The target is a Bacteroides protein annotated as a YwqK family antitoxin, part of a toxin-antitoxin system. The site spans a set of strands and their neighboring loops, where aromatic and other hydrophobic side chains lie among charged ones, many of them acidic.

Target sequence: MNDKYLKIVFSFLLLIFSLSAYSQKECAGQINLYNDKGEKNGFWREQNNYRITELYYQNGIEDGLCRIYNIKGKLQYMGYYKKGEMSDIWYDFGDYGHLLSICKDFADNAIRISYNGGQTWWLHKYKCYMIVYYPNGNIKEEGTVLWTEDPNMDDSVEYGEWKYYDENGNLIKTKFVDELGRSH

The starting design is a 94-residue helical minibinder with a loop at its N-terminus.

Starting sequence: MALIHRDDVKLEFKSEEAKKKFKEEAKEAVKEVKKLAKEIIKADAKSEEDKAVVRVLAKRLLRRIIRKLLYKYITGTDPKDISNKHIDKIIKKV

Folding the sequences together gives this model.
């Protein structure tokens, strides 16, 4: 198991333990509450037919730890919202609870595209850096992803330099992807 | 490589008539958007980059239209929770 992988998981687990003590205080009282304006406030646990989401709201806006489970109760995603936006590190554990990838370095995407040399606009509003792991904890691939909140464009896309490694950590391939998804 | 993937869902139409109306309206919408995209590319796009922009925007528009039609004709599932992989499969099938 990769030492950096173990340290990342362990550091996040320590964070969760600290936040869990705070979260238990909130849950011992009441959950799924609204403020006076009818906005979600405090700790929320919601379930649909496909997943269970635990999330903190501050006056209707996502703010704090988020945990997302499949309907069988296995943790799929864990991360932080700050003022309604994904922040810090987000963890993807997949269906079996193994760390598959992380996303970090969340920021606004400054890249604009144009049509016919005309008006410029942005296709994806946000970016982050993604690291994907082999089951042994070694890095499999890494690079920038672009994404947005529009459900019709909410799939993340690769952008810029993407590096691919074998299971022993050797770099085996790079590719470059432009803001329109074209690679070379 | 999406940040949070949407799960596979089963579509349940309000009725068999709703399913038929959805298929007919979706087929017409796909035909119209593809025709428009092709015409814009032929008449106005000046580079391969411009053509790629048109194709991206057309796909985004088709996905939006299909979700809007699904809001009209399905039950039990919010169309915003249906993956783009599934929506694209519907677009290709009609």

Each round makes a few substitutions in the parent, meaning the best design so far. The structures are computed, so every effect on binding here is a prediction rather than a measurement.

## Round 1: R6F and R67V

The binder's Arg6, in the N-terminal loop, and Arg67, in helix 2, both hydrogen-bond to the backbone of target Pro151. Arg67 also bonds to target Asn152.

Replacing them is predicted to weaken binding greatly, and the variant cannot be placed reliably on the target. Neither new side chain can donate a hydrogen bond, which may be the problem. The starting design remains the parent.

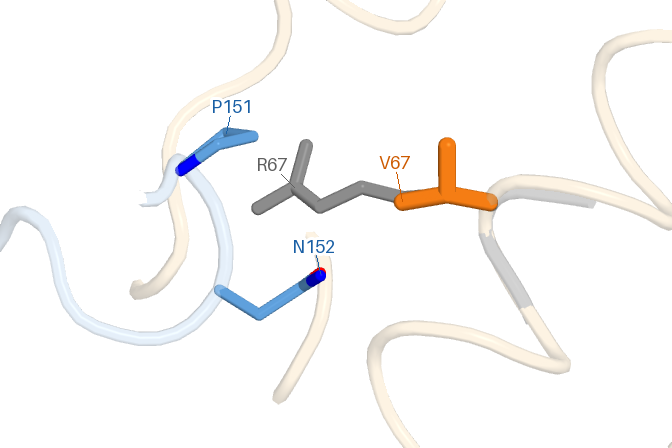
R67V near target Pro151 and Asn152, overlaid on the parent's pose, with the old side chain gray, the new one orange and target residues blue. These views use one predicted model apiece and draw its polar contacts as dashes; the discussion ignores those that don't recur across predictions.

## Round 2: A2Q, A52M and T77V

These binder residues make only glancing contacts: Ala2 with target Ser156, Ala52 in helix 2 with target Leu180 and Arg182, and loop residue Thr77 with target Tyr50.

Predicted affinity falls sharply, and the variant is dropped. No dependable binding mode emerges. Larger side chains might crowd the interface, but such light contacts do not explain the loss.

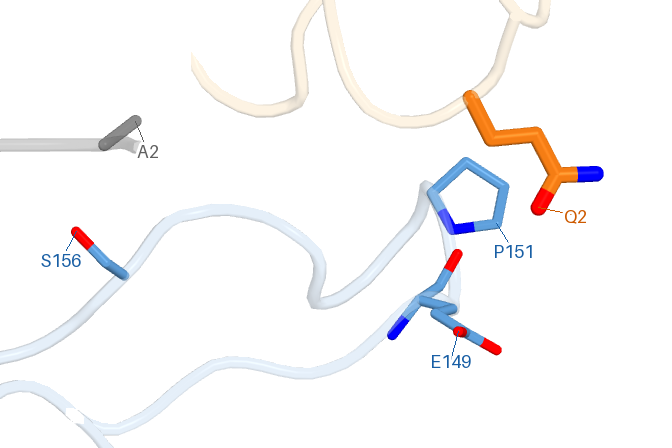
A2Q near target Glu149, Pro151 and Ser156, overlaid on the parent's pose.

## Round 3: A2I, L3P and Y71Q

In the binder's N-terminal loop, Ala2 grazes target Ser156, while Leu3 rests against target Met86, Cys103, Phe106, Cys128 and Trp147. Tyr71, in helix 2, has no consistent partner.

The set is predicted to strengthen binding greatly, and it becomes the parent. The binder shifts, with Ile2 settling against target Tyr77, Met86 and Trp90, and Pro3 against target Cys103, Cys128, Val145 and Trp147. Gln71 only brushes target Tyr50. Binder His5 gives up its backbone hydrogen bonds, meets target Met130 and Val132, and bonds to Glu141. Fuller coverage of the hydrophobic strands is a likely reason, though no single substitution can take the credit.

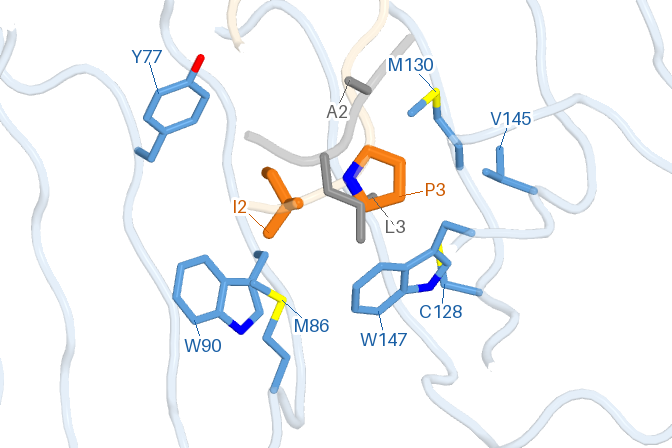
L3P and A2I with target Tyr77, Met86, Trp90, Cys128, Val145 and Trp147.

## Round 4: E49W, V53W and R67I

Along the binder's helix 2, Glu49 forms a salt bridge with target Arg182, and Val53 nestles among target Ile113, Tyr115, Trp121 and Leu180. Arg67 has no lasting contact in this parent.

Together these substitutions are predicted to be very harmful, and none is kept. The binder's placement becomes uncertain. Tryptophan may be too large for valine's space, and the salt bridge is also forfeited.

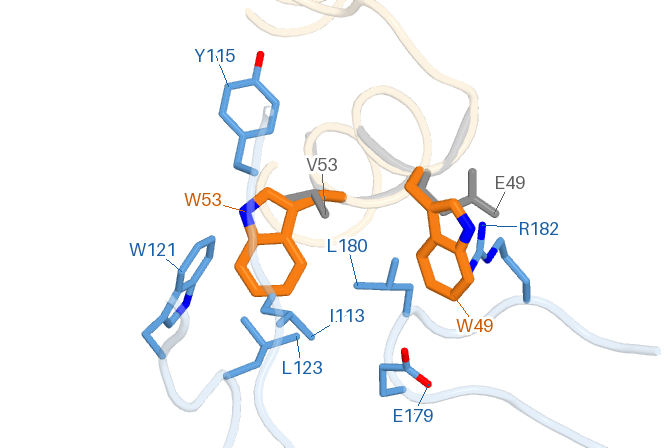
V53W and E49W near target Ile113, Tyr115, Trp121, Leu180 and Arg182, overlaid on the parent's pose.

## Round 5: I40V, A45Q and R60E

Binder Ile40, in helix 1, and Ala45, in the following loop, lightly touch target Tyr115, with Ala45 also near Asn116. Arg60, in helix 2, pairs with target Asp155 and hydrogen-bonds to the backbone of target Leu123.

Predicted affinity is lower, so the parent stays. Glu60 bonds to target His124 but puts a negative charge beside Asp155, a plausible source of repulsion. Binder Asp44 also loses hydrogen bonds to target Tyr115 and Asn116.

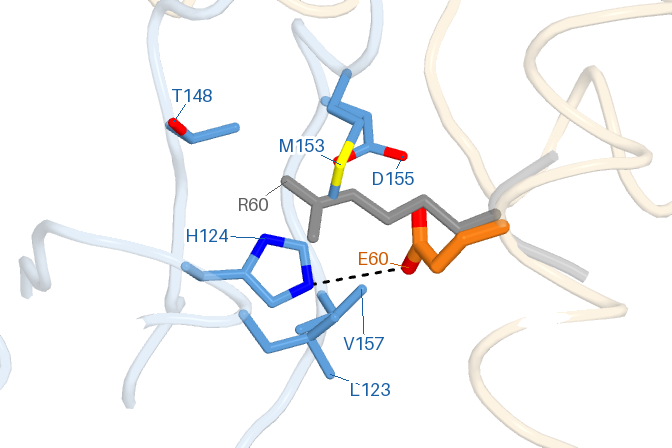
R60E with target Leu123, His124 and Asp155.

## Round 6: M1F, P3N and A45N

The binder's Met1 skims several target residues, including Met86 and Trp147. Pro3 occupies the patch around target Cys103 and Trp147, and Ala45 grazes target Tyr115 and Asn116.

The combination is predicted to be harmless, but without a gain it is not adopted. Phe1 takes over target Tyr77, Met86 and Trp90, Ile2 moves to Cys103 and Trp147, and the new asparagines contribute little contact. The loop seems to compensate by covering the same patches with different residues.

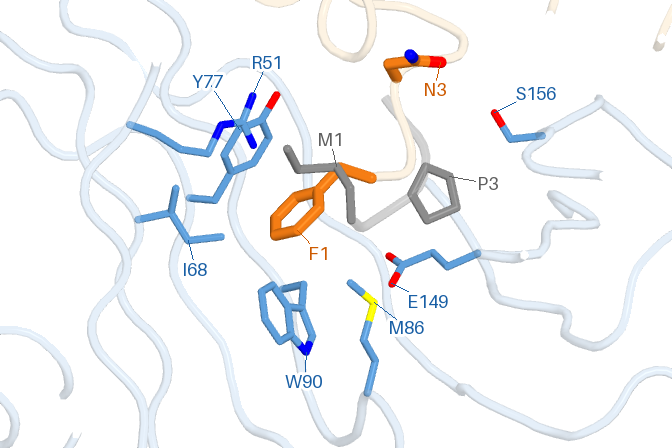
M1F and P3N with target Ile68, Tyr77, Met86, Trp90 and Ser156.

## Round 7: R60K, R64M and D78L

Binder Arg60 engages target Leu123 and Asp155, and Arg64, one turn along, just reaches target Met153. Loop residue Asp78 lies against target Tyr50 and forms a salt bridge with Arg51.

This variant is predicted to destabilize the complex and is set aside. Lys60 keeps the bridge to Asp155 and Met64 leans on Met153, but Leu78 cannot pair with Arg51. That lost pairing may contribute, along with reduced packing by binder Pro3 and His5.

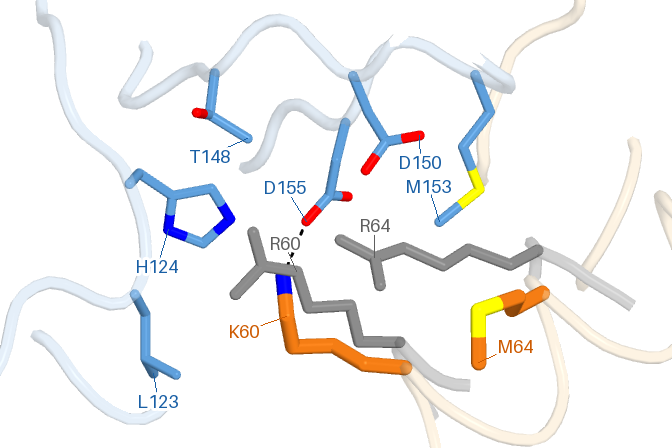
R60K and R64M with target Leu123, Met153 and Asp155.

## Round 8: I2P, I4K and H5F

In the N-terminal loop, Ile2 covers target Tyr77, Met86 and Trp90, and Ile4 also meets Tyr77. His5 sits against target Met130 and Val132 and hydrogen-bonds to Glu141.

Predicted affinity hardly moves, and the parent is retained. Pro2 and Lys4 keep their predecessors' partners, while Phe5 contacts target Met130, Val145, Glu158 and Trp162. Packing by the new ring may offset the missing hydrogen bond.

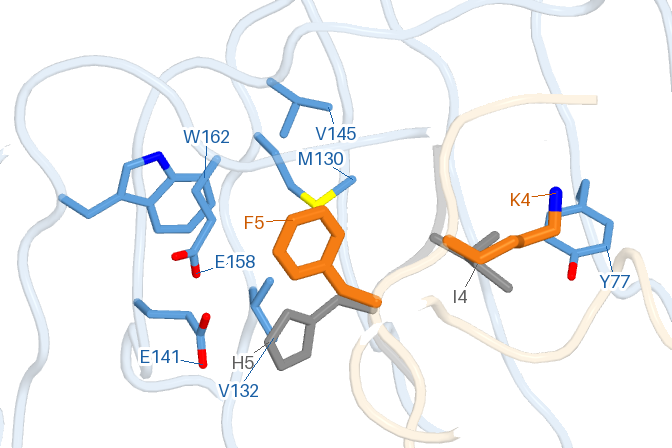
H5F and I4K with target Tyr77, Met130, Val145, Glu158 and Trp162.

## Round 9: R6N, E49R and D50N

Binder Arg6 now hydrogen-bonds to target Tyr77, touches Leu100 and pairs with Asp92. In helix 2, Glu49 pairs with target Arg182, and Asp50 rests on target Tyr115 and Asn116, bonding to the latter's backbone.

The predicted effect on binding is neutral, leaving the parent in place. Both salt bridges disappear, and Arg49 brings a like charge near Arg182. New contacts may compensate, since Arg49 lies along target Leu180 and Asn50 adds a hydrogen bond to Asn116.

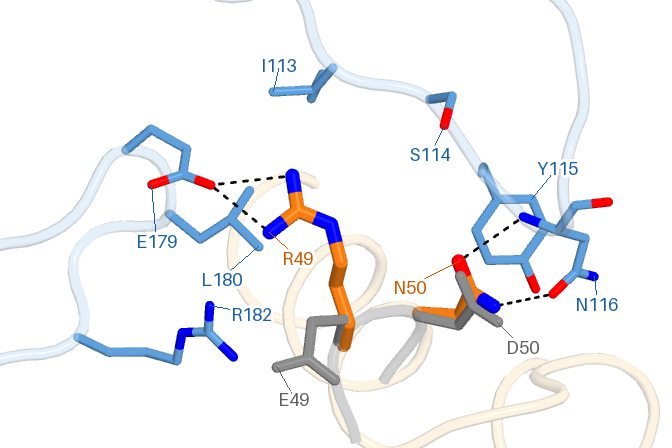
D50N and E49R with target Tyr115, Asn116, Leu180 and Arg182.

## Round 10: I4K, R60F and Q71R

On the binder, Ile4 contacts target Tyr77, Arg60 holds target Leu123 and Asp155, and Gln71 brushes target Tyr50.

Predicted affinity is much lower, and the variant is discarded. Phe60 lies against target Tyr115, with no replacement for the salt bridge, and Lys4 makes a backbone hydrogen bond to target Ser156. Because I4K is tolerated in round 8 and position 71 stays peripheral, R60F is the leading suspect, though it is not tested alone.

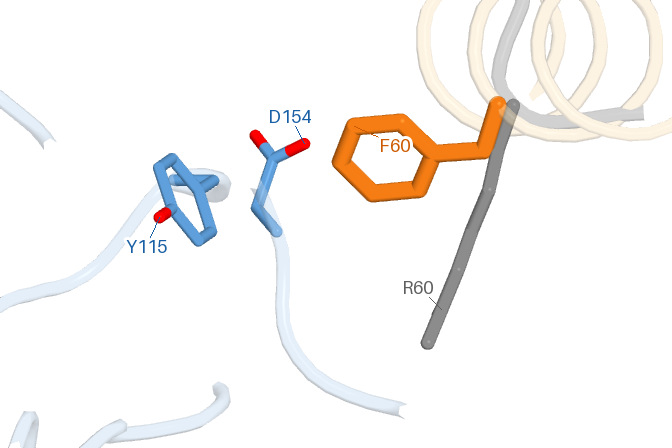
R60F with target Tyr115 and Asp154, the parent overlaid on the variant's pose.

## Round 11: P3W and H5Y

Binder Pro3 sits against target Cys103, Cys128, Val145 and Trp147, and His5 against target Met130, Val132 and Glu141.

The larger rings are predicted to be harmless, with no advantage over the parent, which stays. Trp3 moves onto target Tyr77, while binder Ile2 loses its hydrophobic partners. Tyr5 keeps histidine's neighbors, reaches target Trp162 and hydrogen-bonds to Glu158, perhaps balancing that loss.

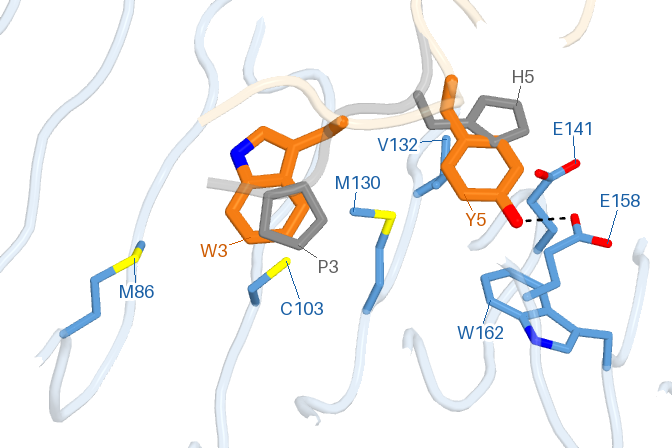
H5Y and P3W with target Met86, Cys103, Met130, Glu158 and Trp162.

## Round 12: A52V, K68H and D78M

In helix 2, Ala52 fits against target Leu180 and Arg182, whereas Lys68 has no regular partner. Binder Asp78 contacts target Tyr50 and pairs with Arg51.

These changes are predicted to destabilize the complex severely and are not carried forward. With no trustworthy pose, the cause is uncertain. Crowding at position 52 would echo round 2, and losing the Arg51 salt bridge would echo round 7.

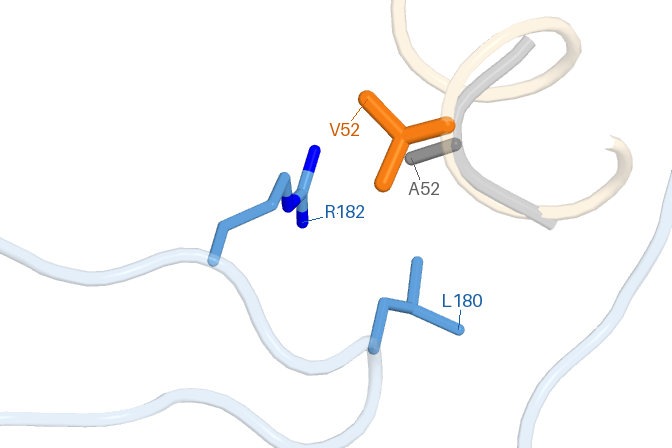
A52V near target Leu180 and Arg182, overlaid on the parent's pose.

## Round 13: R6D and D81L

Both binder loop residues hydrogen-bond to target Tyr77. Arg6 also forms a salt bridge with target Asp92, and Asp81 forms one with target Arg51.

Predicted affinity falls, and the parent carries on. Asp6 has no lasting contact, and Leu81 only skims its old partners. Since round 9 tolerates losing Arg6, the likelier causes are the removal of Asp81's polar contacts or the addition of an acid near an acidic surface.

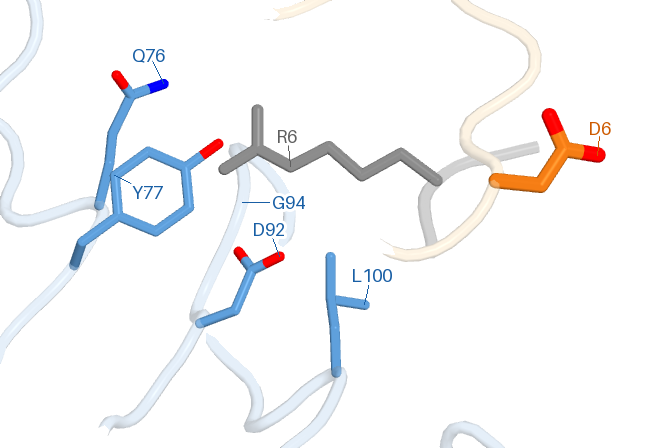
R6D with target Tyr77, Asp92 and Leu100.

## Round 14: P3Y and V54F

Binder Pro3 covers the patch around target Cys128 and Trp147, and Val54, in helix 2, leans on target Tyr115.

The pair is predicted to weaken binding substantially and is rejected. The binder shifts, Tyr3 ends up at target Glu149 and Pro151, and Phe54 finds no stable contact. Binder Ile2 also leaves its patch. Size at position 3 is an incomplete explanation, given that tryptophan is tolerated in round 11, so bulk at 54 may matter.

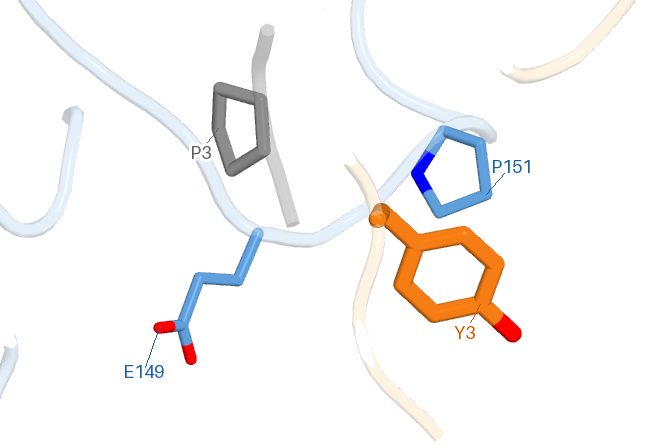
P3Y with target Glu149 and Pro151, the parent overlaid on the variant's pose.

## Round 15: V9H and K46Q

Of these binder loop residues, Val9 has no consistent target contact, while Lys46 touches target Asn116 and makes a backbone hydrogen bond to it.

Predicted affinity is essentially unchanged, so the parent stands. His9 merely grazes target Asp95. Gln46 preserves both contacts with Asn116, probably because a backbone bond depends little on the side chain.

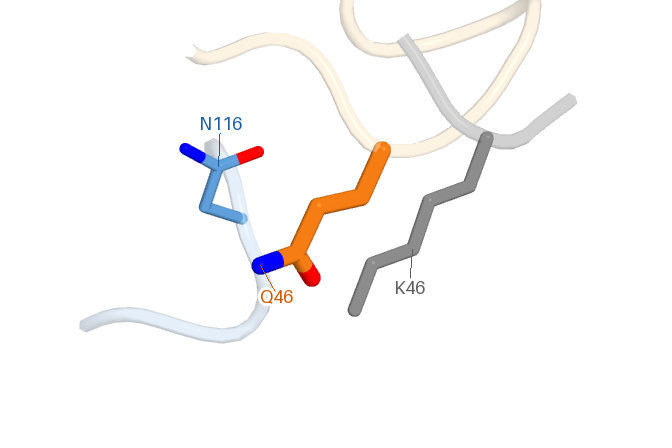
K46Q with target Asn116.

## Round 16: V56Y and L61I

Both positions lie in the binder's helix 2. Val56 contacts target Leu180, and Leu61 has no persistent partner.

This pair is predicted to be helpful, and the variant becomes the parent. Tyr56 keeps Leu180 and extends to target His124 and Gly181, while Ile61 just reaches target Met153. Binder Arg60 gains packing against His124, and Arg64 bonds to the backbone of target Pro151. The ring's longer reach is a plausible explanation, although the two substitutions are not separated.

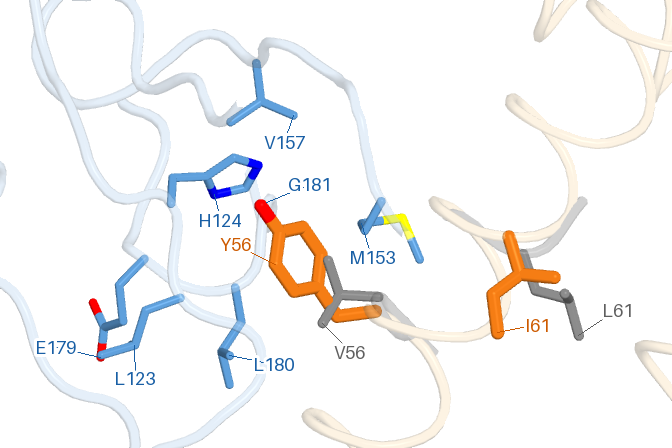
V56Y and L61I with target His124, Met153, Leu180 and Gly181.

## Round 17: I40R, R60G and T77I

In the new parent, Arg60 hydrogen-bonds to target His124, lies against Met153 and pairs with Asp155. Binder Ile40 and Thr77 lightly touch target Tyr115 and Tyr50, respectively.

The substitutions are predicted to be harmful and are left behind. Arg40 and Ile77 remain marginal, while Gly60 keeps none of arginine's contacts. That loss probably matters, and glycine may also loosen the helix.

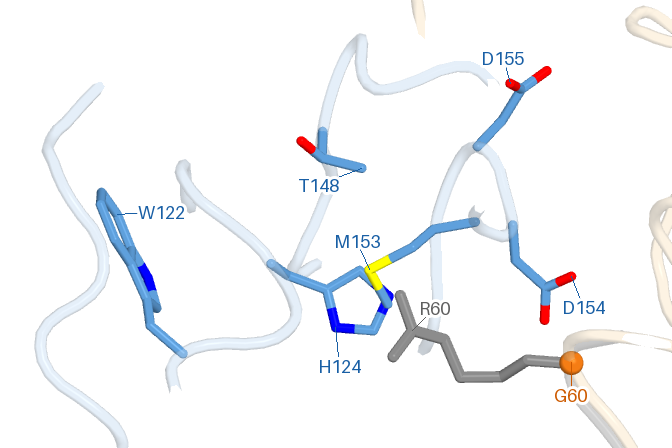
R60G with target His124, Met153 and Asp155.

## What this target wants

The best design comes from round 16 and carries A2I, L3P, V56Y, L61I and Y71Q. Its predicted affinity is much higher than the starting design's, and its interface is modeled with confidence.

Final sequence: MIPIHRDDVKLEFKSEEAKKKFKEEAKEAVKEVKKLAKEIIKADAKSEEDKAVVRYLAKRILRRIIRKLLQKYITGTDPKDISNKHIDKIIKKV

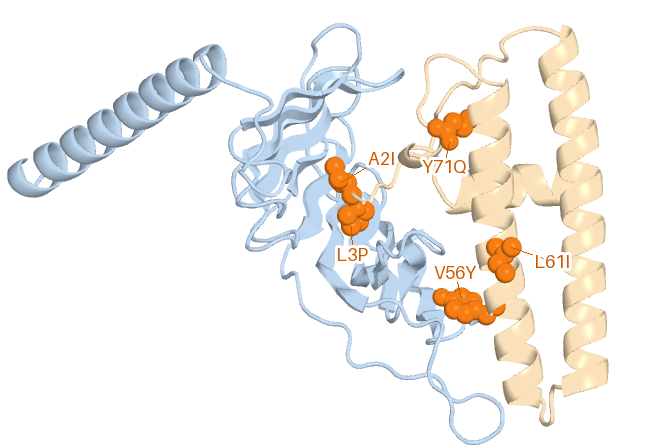
The final complex, with the target pale blue, the binder pale orange and side chains that differ from the start as orange spheres.

The predictions favor an N-terminal loop that covers the target's hydrophobic strands. Binder Ile2 meets target Tyr77, Met86 and Trp90, Pro3 meets target Cys103, Cys128 and Trp147, and a ring at position 5 meets target Met130. This loop accepts several arrangements, including histidine, phenylalanine or tyrosine at position 5.

Along helix 2, they favor compact side chains at 52, 53 and 54, facing the target's Tyr115 and Leu180 loops, with room for tyrosine at 56. Arginine appears to suit position 60, beside target His124 and Asp155. Every variant replacing it has lower predicted affinity, even with lysine, though each also carries other substitutions.

Elsewhere, the models favor acids at binder positions 78 and 81 to pair with target Arg51, and hydrogen-bonding residues at 44 and 50 beside target Asn116. The salt bridges from binder Arg6 and Glu49 look more dispensable. The changes to avoid, as far as grouped substitutions can show, are added bulk at 52 to 54, loss of Arg60, an acid at 6, and hydrophobic replacements for Asp78 or Asp81.